# Designing a Minibinder for a Helix and Strand Site on a Universal Stress Protein

An exposed helix and an open strand edge make different chemical demands on a binder. The helix offers nonpolar side chains to be covered, whereas the strand offers backbone groups to be paired, and any charges between them must find partners or stay solvated. An 89-residue minibinder faced this combination on a universal stress protein from a bacterium of the candidate phyla.

Target sequence: MPSKRKKTSDVRRTIQRIVHPTDFSKTADRAFRKAVEFAKQNRAELLLVHVLLRALPPPSLWRGVYDRIDAQERRVAETRLSALLARARRAKVRARTLLLSGVTYDQIVQVAESMRAGLIVMGSHGRTGLSKLLLGSVAERVSGLAPCPVLIVGSRKGRKR

Starting binder sequence: MEKKVFEKEEKDFKIIIYYDDEEEMYRIIIKRKKKIKEEKMEKILEKILKIIKNVFKKRGEDYIKVLSFLVRNFLLLNEEGELIIEFYV

Predicted complex (target, then binder):
């Protein structure tokens, strides 16, 4: 391989780390499978990332319920990431998991930066939100801010209607 | 096209759930009938959580994200009169 990077003589980039953010949806699973494929092709490490919503001060009026559900969400996320890790390892891909907390797109971008990822592979749909409060998609925000290419994997299953 | 997959009316609230095959998304609509008194909020929230959990558990969905969103935003139901959640599977 050429020793000179970023020259026009070799436009192919080496991808050593791939970030796969997941919300454990079906679309995210399609993106996971594509991420594993790319990790194999590039002999890259796969970083499986889930971002828990930033904790607001818990509401006093239902604090006990809030604490119970918050703890359950963390446990479920850990279990789901462990399962994805096992699937990646069965495909002979080096992988590890990162469970983060905060603003989803921001945490994804920060991980890609700090880990010097060469690619992000994520689903096109992966939000839970209020219809009255329309927020931009995580995929759109990540695509605009990421320090590396972003491969968006769509749901396409019901596309014909 | 989304189709209704669940509907339940309770004393204090109504829940309607649609599923859109094309988007692979549930739309969950929760409507209160009248403003919920502070001393009743936790009990009503528990009832809503149980109903939603049972619906999604029966359908094999990972319901924790919906419950998490609801406990974080439950005040909006009281303030706005309804809460609409879009849950992509």

Initially, binder helices 1 and 2 lay against the target's Trp62 and the helix bearing Val65, Ile69 and Glu73, while binder strand 4 paired with the target backbone at Gly129 and Ser131. Each trial mutated the best design so far, termed the reference, and was compared with it. All structures and outcomes were predicted rather than measured, and real binding may differ.

## 1. I64R/F69I/L75E

In a word, the prediction for I64R/F69I/L75E was worse. All three mutations lay in binder helix 2. Arg64 hydrogen-bonded to target Gln72 but lost isoleucine's packing against Glu73, while Ile69 retained phenylalanine's contacts with target Thr128, Gly129 and Leu130. Glu75 pressed against target Trp62, which leucine had only grazed. Placing charges at nonpolar positions may have been costly, although no mutation was isolated.

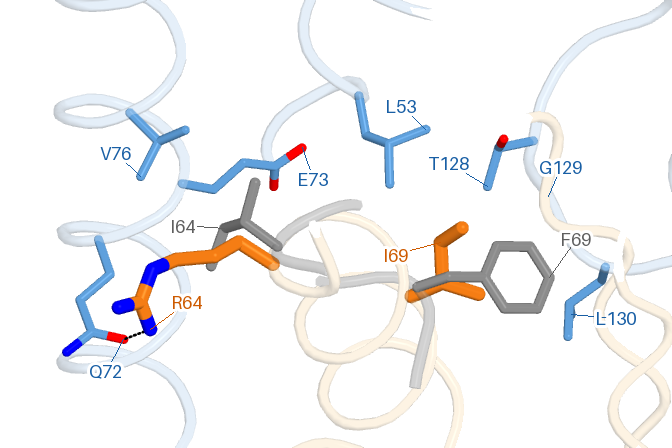
F69I and I64R near target Gln72, Glu73, Val76 and Thr128 to Leu130, with old side chains gray, new ones orange and target residues blue. Only one of the repeated predictions is pictured each time, with dashes for its possible hydrogen bonds; the discussion ignores those that don't recur across predictions.

## 2. E22R/L45P/E46R

The E22R/L45P/E46R change greatly decreased predicted affinity. In binder helix 1, Pro45 kept leucine's contact with target Trp62 but lost Val65, and Arg46 gave up both Val65 and glutamate's salt bridge to target Arg68. Binder loop residue 22 remained peripheral. Binder Glu38 and Glu42 also lost packing, suggesting that proline disturbed the helix, though charge repulsion could also have contributed.

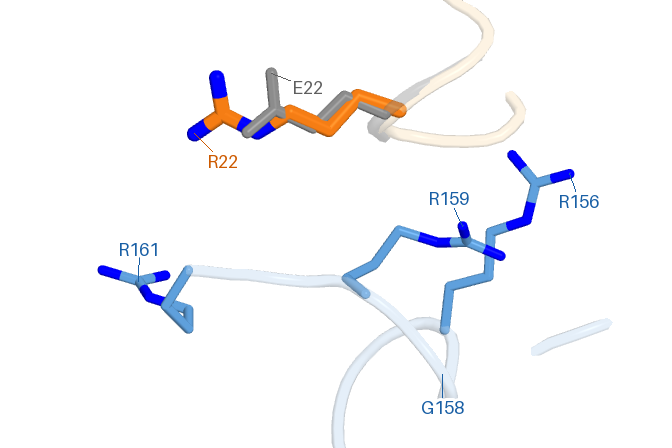
E22R near target Arg156, Arg159 and Arg161.

## 3. V89P

The V89P variant was predicted to engage the target about as strongly as the reference did, and was not retained. At the binder's C-terminus, proline preserved the backbone hydrogen bond to target Lys26 but lost valine's packing against it. Elsewhere, binder Met41 reached target Leu61 and binder Phe69 left target Thr128.

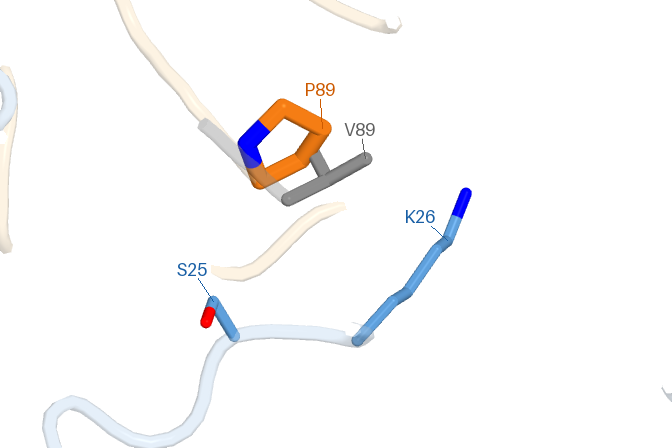
V89P beside target Ser25 and Lys26.

## 4. F69D

Swapping in F69D gave a stronger predicted binder, which became the reference. From helix 2, phenylalanine had rested on target Thr128, Gly129 and Leu130, whereas aspartate hydrogen-bonded to Thr128. Binder Lys65 switched its hydrogen bond from the target's Asp23 backbone to Thr128, and binder Phe87 gained contact with target Arg127. A small polar group may have suited this backbone-rich surface better than a bulky hydrophobic one.

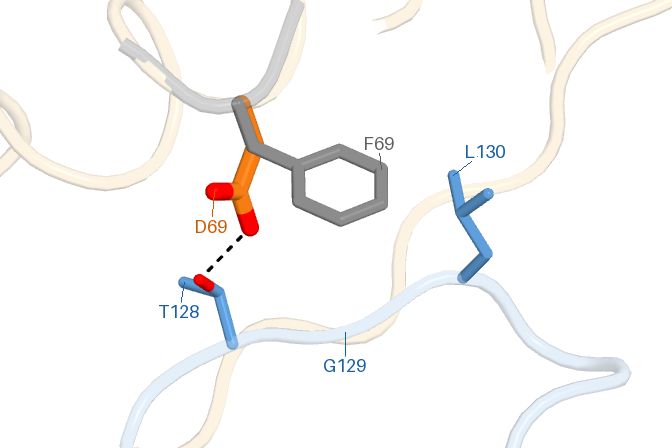
F69D beside target Thr128, Gly129 and Leu130.

## 5. E22D

When E22D was examined, modelled binding was essentially unaffected, and the reference stood. In a binder loop, Glu22 had made a backbone hydrogen bond to target Lys157 and a salt bridge to Lys160, while the shorter aspartate merely brushed Lys157. These contacts with the target's tail apparently contributed little.

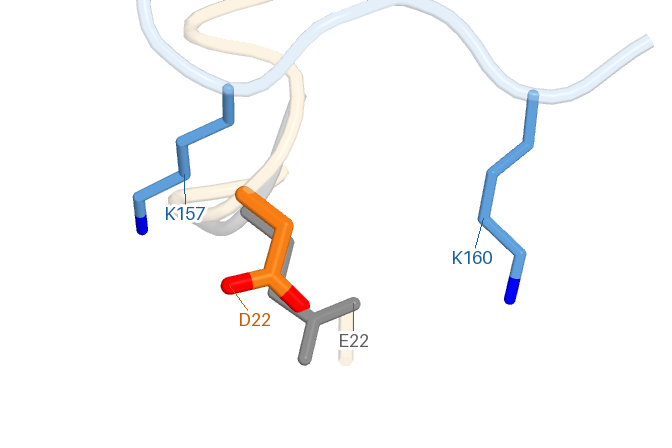
E22D with target Lys157 and Lys160.

## 6. L67A

L67A left predicted binding about the same and was not kept. Alanine in helix 2 still touched target Ile69, so leucine's extra bulk seemed dispensable. Nearby, binder Lys65 exchanged its hydrogen bond to target Thr128 for a salt bridge with Glu73.

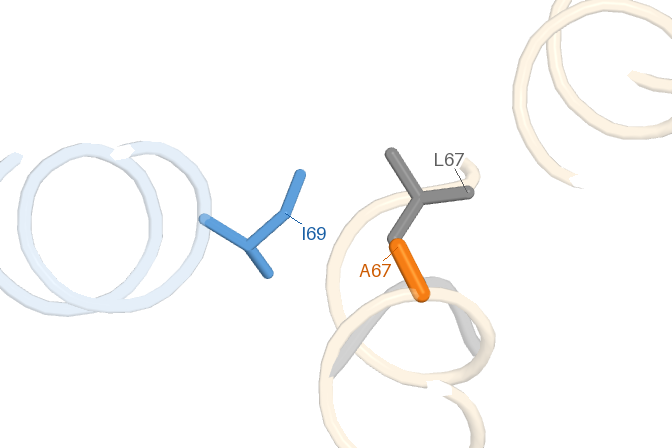
L67A beside target Ile69.

## 7. D62S

The computed verdict on D62S was far worse. Binder Asp62, in the loop before helix 2, had formed salt bridges with target Arg80 and Arg127. With serine, the binder could not be placed reliably, so no new contacts could be assigned. A neutral hydroxyl probably could not replace a carboxylate between two arginines.

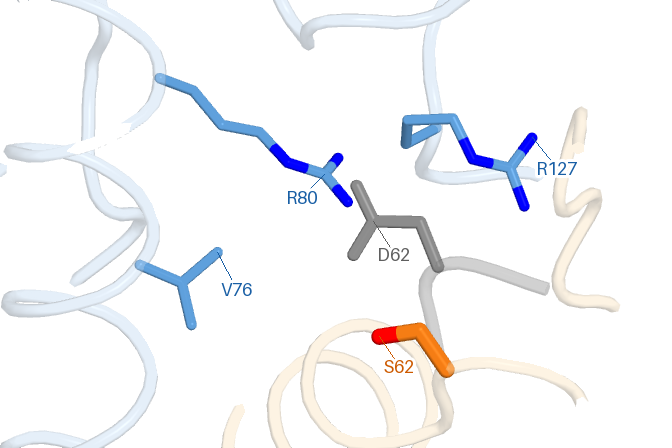
D62S with target Val76, Arg80 and Arg127.

## 8. K65Q

The K65Q mutation increased predicted affinity and was carried forward. In helix 2, lysine had lain against target Arg127 and Thr128, hydrogen-bonding to the latter. Glutamine instead bonded to Arg127 and the backbone of target Asp23, while binder Asp69 gained a bond to the backbone of target Gly129. An amide both donates and accepts hydrogen bonds, which plausibly suited an arginine's neighbourhood better than another positive charge did.

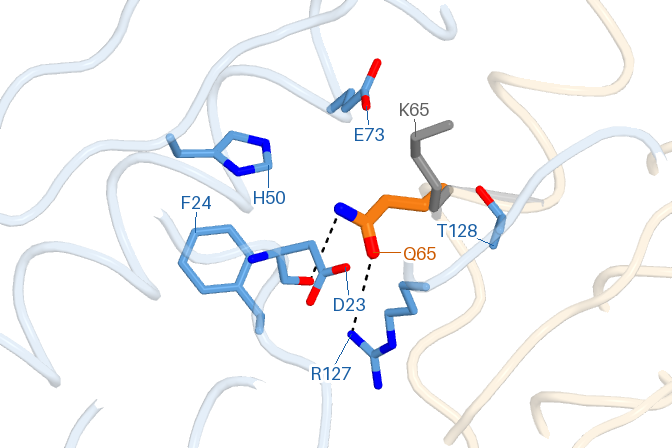
K65Q among target Asp23, Glu73, Arg127 and Thr128.

## 9. E22D

Retested alongside Gln65, the E22D variant engaged the target about as strongly as the reference in the model, and was not adopted. Glutamate had only skimmed target Arg156 and Gly158, and aspartate only skimmed Lys157, so little seemed to be at stake.

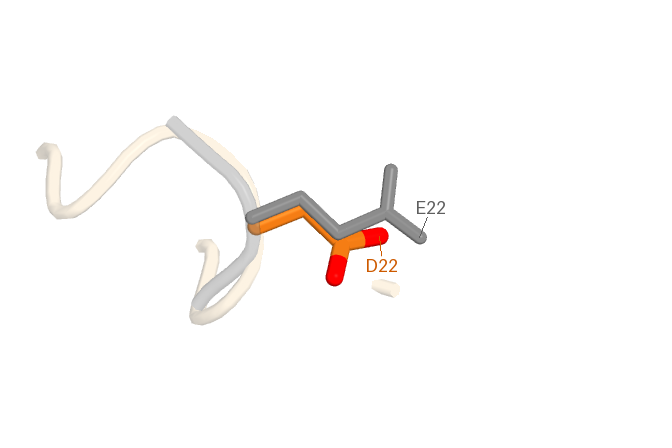
E22D, with no target residue near enough to be drawn.

## 10. E42K/D62E/E86K

Introducing E42K/D62E/E86K left a much weaker predicted binder, docked in a different pose. Lys42 in helix 1 lost glutamate's packing against target Trp62 and Val65, and Glu62 paired with target Arg13 instead of Arg80 and Arg127. Residue 86 in strand 4 left target Gly129 and Ser131 for a patch including Asp10 and Gly144. These new contacts reflected relocation of the whole binder and did not reveal which mutation caused it.

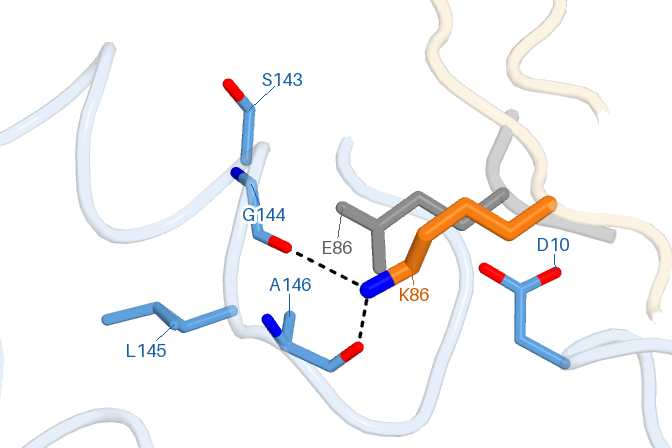
E86K near target Asp10, Gly144 and Ala146, with the two binders superimposed.

## 11. I64F

With I64F, expected binding was sharply diminished, and no dependable pose emerged. Ile64 in helix 2 had fitted against Gln72, Glu73 and Val76 on the target helix. A larger, rigid ring may not have been accommodated where the helices met.

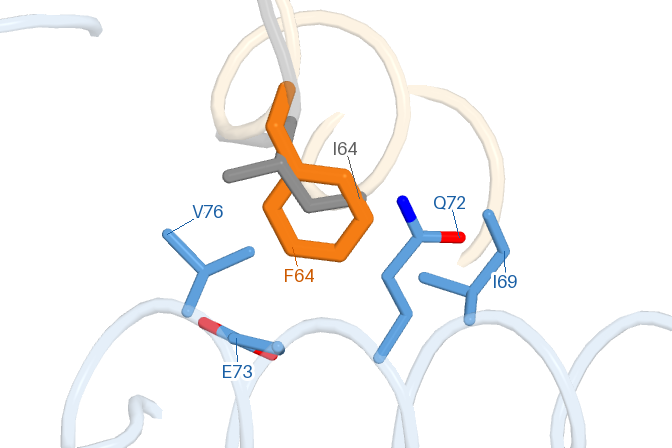
I64F with target Ile69, Gln72, Glu73 and Val76.

## 12. F87I

F87I weakened predicted binding. Isoleucine in strand 4 contacted target Arg127 and Thr128 as phenylalanine had, and binder Glu23 even gained a salt bridge to target Arg159. The contacts did not explain the decline, although a flat ring may lie against arginine better than a branched chain does.

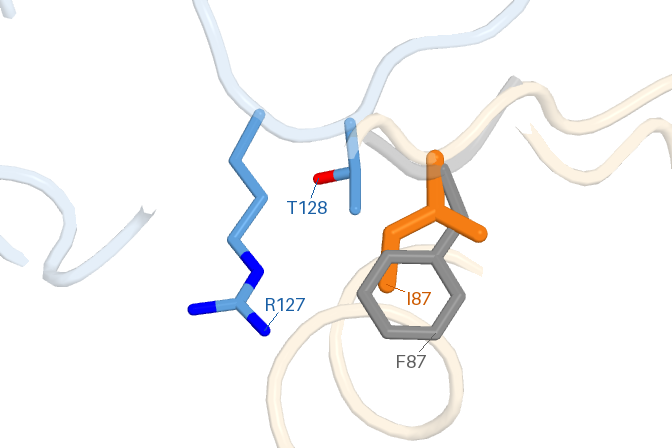
F87I beside target Arg127 and Thr128.

## 13. E22D/E86K/F87H

In a word, the prediction for E22D/E86K/F87H was better, and all three mutations entered the reference. In strand 4, Lys86 kept the backbone pairing with target Gly129 and packing against Ser131, trading glutamate's hydrogen bond to Ser131 for contact with Leu135. His87 kept a ring against target Arg127 and added a hydrogen bond to Thr128, while binder Asp69 lost its bonds to Thr128 and Gly129. Binder Asp22 remained marginal and had been neutral alone, so the gain probably arose in the strand, though neither mutation there could be credited separately.

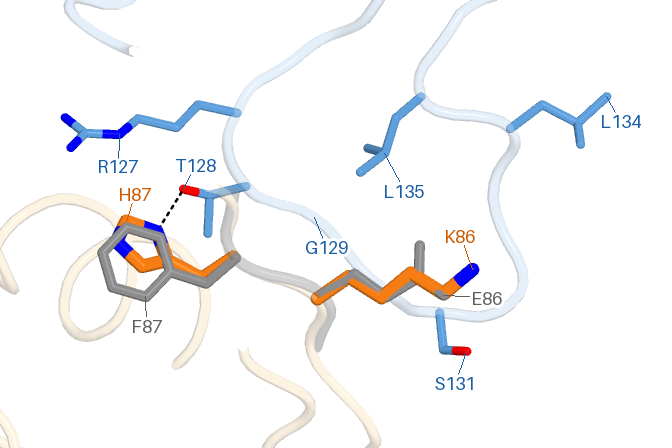
E86K and F87H with target Arg127, Thr128, Gly129, Ser131 and Leu135.

## 14. E42R/L49F/S68Y

The E42R/L49F/S68Y change greatly lowered computed affinity and altered the pose. In helix 1, residue 42 moved from target Trp62 and Val65 to Pro57 and Pro58, and residue 49, formerly at the fringe of Val65 and Ile69, settled on target Pro59 and Trp62. In helix 2, Tyr68 replaced serine's hydrogen bond to target Glu73 with one to Asp70. The larger side chains may together have overcrowded the original interface.

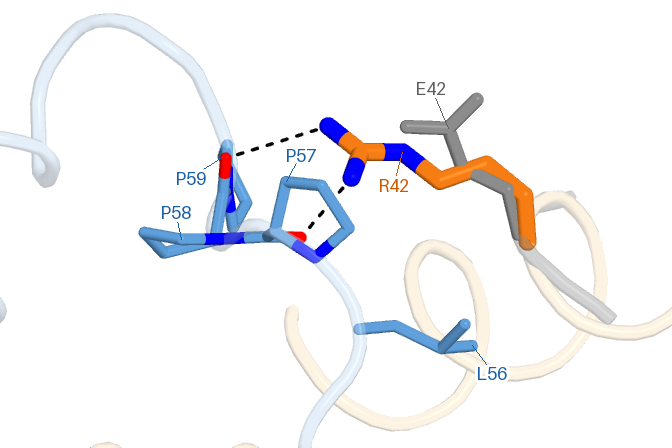
E42R near target Leu56 to Pro59, with the two binders superimposed.

## 15. D62G

The D62G variant was predicted to engage the target far less strongly than the reference did, and its placement was uncertain. Like serine, glycine removed the loop carboxylate that had paired with target Arg80 and Arg127, again implicating the lost charge.

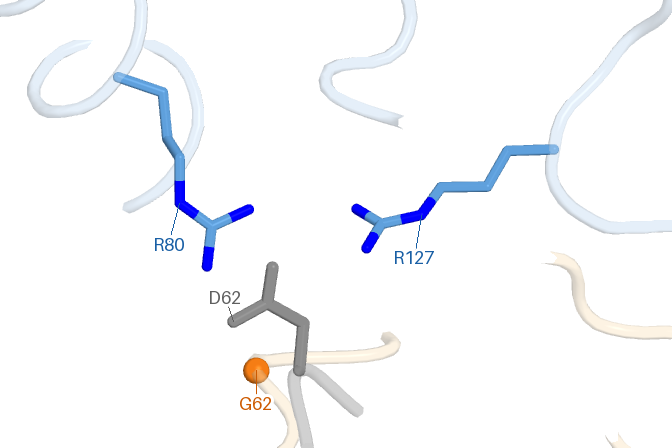
D62G, superimposed on the reference, with target Arg80 and Arg127.

## 16. V89P

Swapping in V89P this time gave a weaker predicted binder. The terminal proline again kept the backbone bond to target Lys26 and lost the packing. Now, however, binder Glu24 also lost its salt bridge to Lys26, and binder Tyr88 lost contact with target Leu135. These additional losses might explain why a previously neutral mutation became costly.

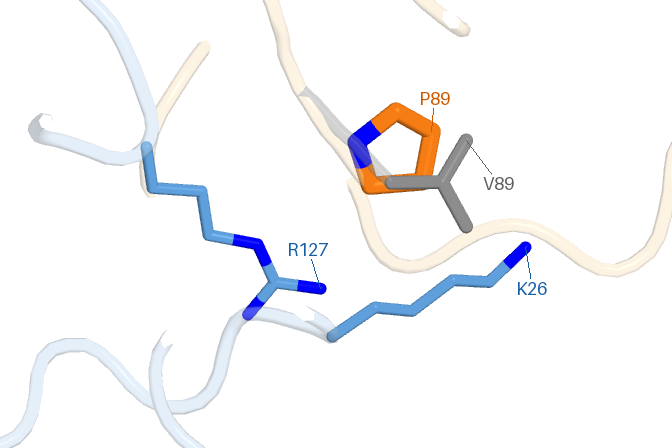
V89P with target Lys26 and Arg127.

## 17. L83K

When L83K was examined, modelled binding was severely diminished. Leu83 in strand 4 had covered target Leu130, whereas lysine found no lasting partner, and binder Asn73 also lost hold of Leu130. New hydrogen bonds from binder His87 and Tyr88 apparently could not compensate for uncovering this nonpolar side chain.

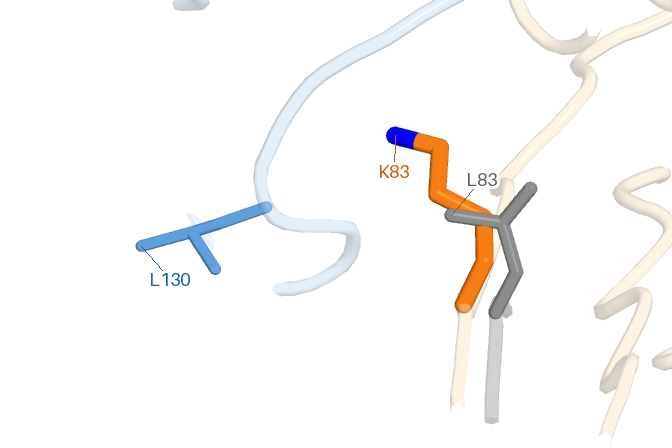
L83K beside target Leu130.

## 18. D62L

D62L greatly weakened predicted binding and yielded no trustworthy pose. Leucine resembles aspartate in shape but cannot form its salt bridges to target Arg80 and Arg127. Since serine and glycine had fared similarly, charge seemed more important than bulk at this loop position.

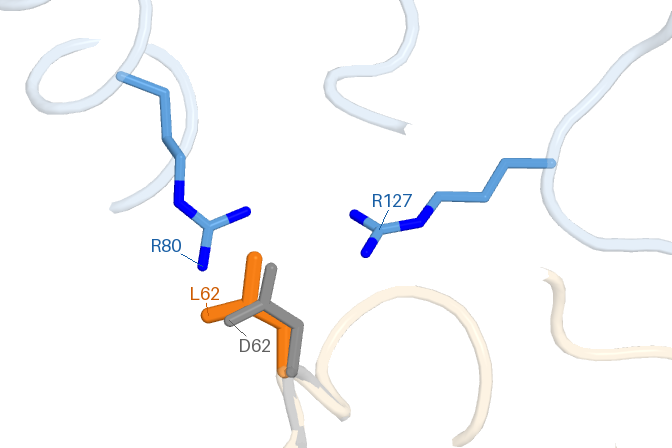
D62L, superimposed on the reference, with target Arg80 and Arg127.

## The final design and the target's preferences

The best design, from trial 13, carried E22D/K65Q/F69D/E86K/F87H. It was predicted to bind far better than the starting design, with a confidently modelled interface.

Final binder sequence: MEKKVFEKEEKDFKIIIYYDDDEEMYRIIIKRKKKIKEEKMEKILEKILKIIKNVFKKRGEDYIQVLSDLVRNFLLLNEEGELIIKHYV

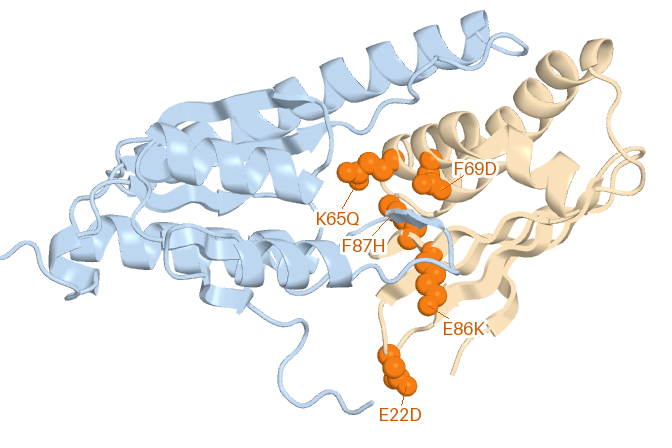
The final complex, with the target pale blue, the binder pale orange and side chains that differ from the start as orange spheres.

Along the target helix and the adjoining Trp62, the predictions favored keeping the binder's existing packing face, including Glu42, Leu45, Glu46, Ile64 and Ser68. Only Ile64 among these was tested alone, and it was much preferred to phenylalanine. Combinations that brought proline, new or reversed charges, or bulky rings into the binder helices fared worse, whereas position 67 tolerated alanine.

Around target Arg80, Arg127 and Thr128, the predictions favored polar binder residues: aspartate at 62, a neutral amide at 65 and a small polar group, here aspartate, at 69. Every uncharged replacement tried for Asp62 was strongly disfavored.

Along the target strand, they favored backbone pairing supported by a nonpolar binder residue at 83 and a ring at 87, with Lys86 and His87 the best pairing tried. They argued against lysine at 83, opposite target Leu130, and, in the final background, against proline in place of the binder's Val89.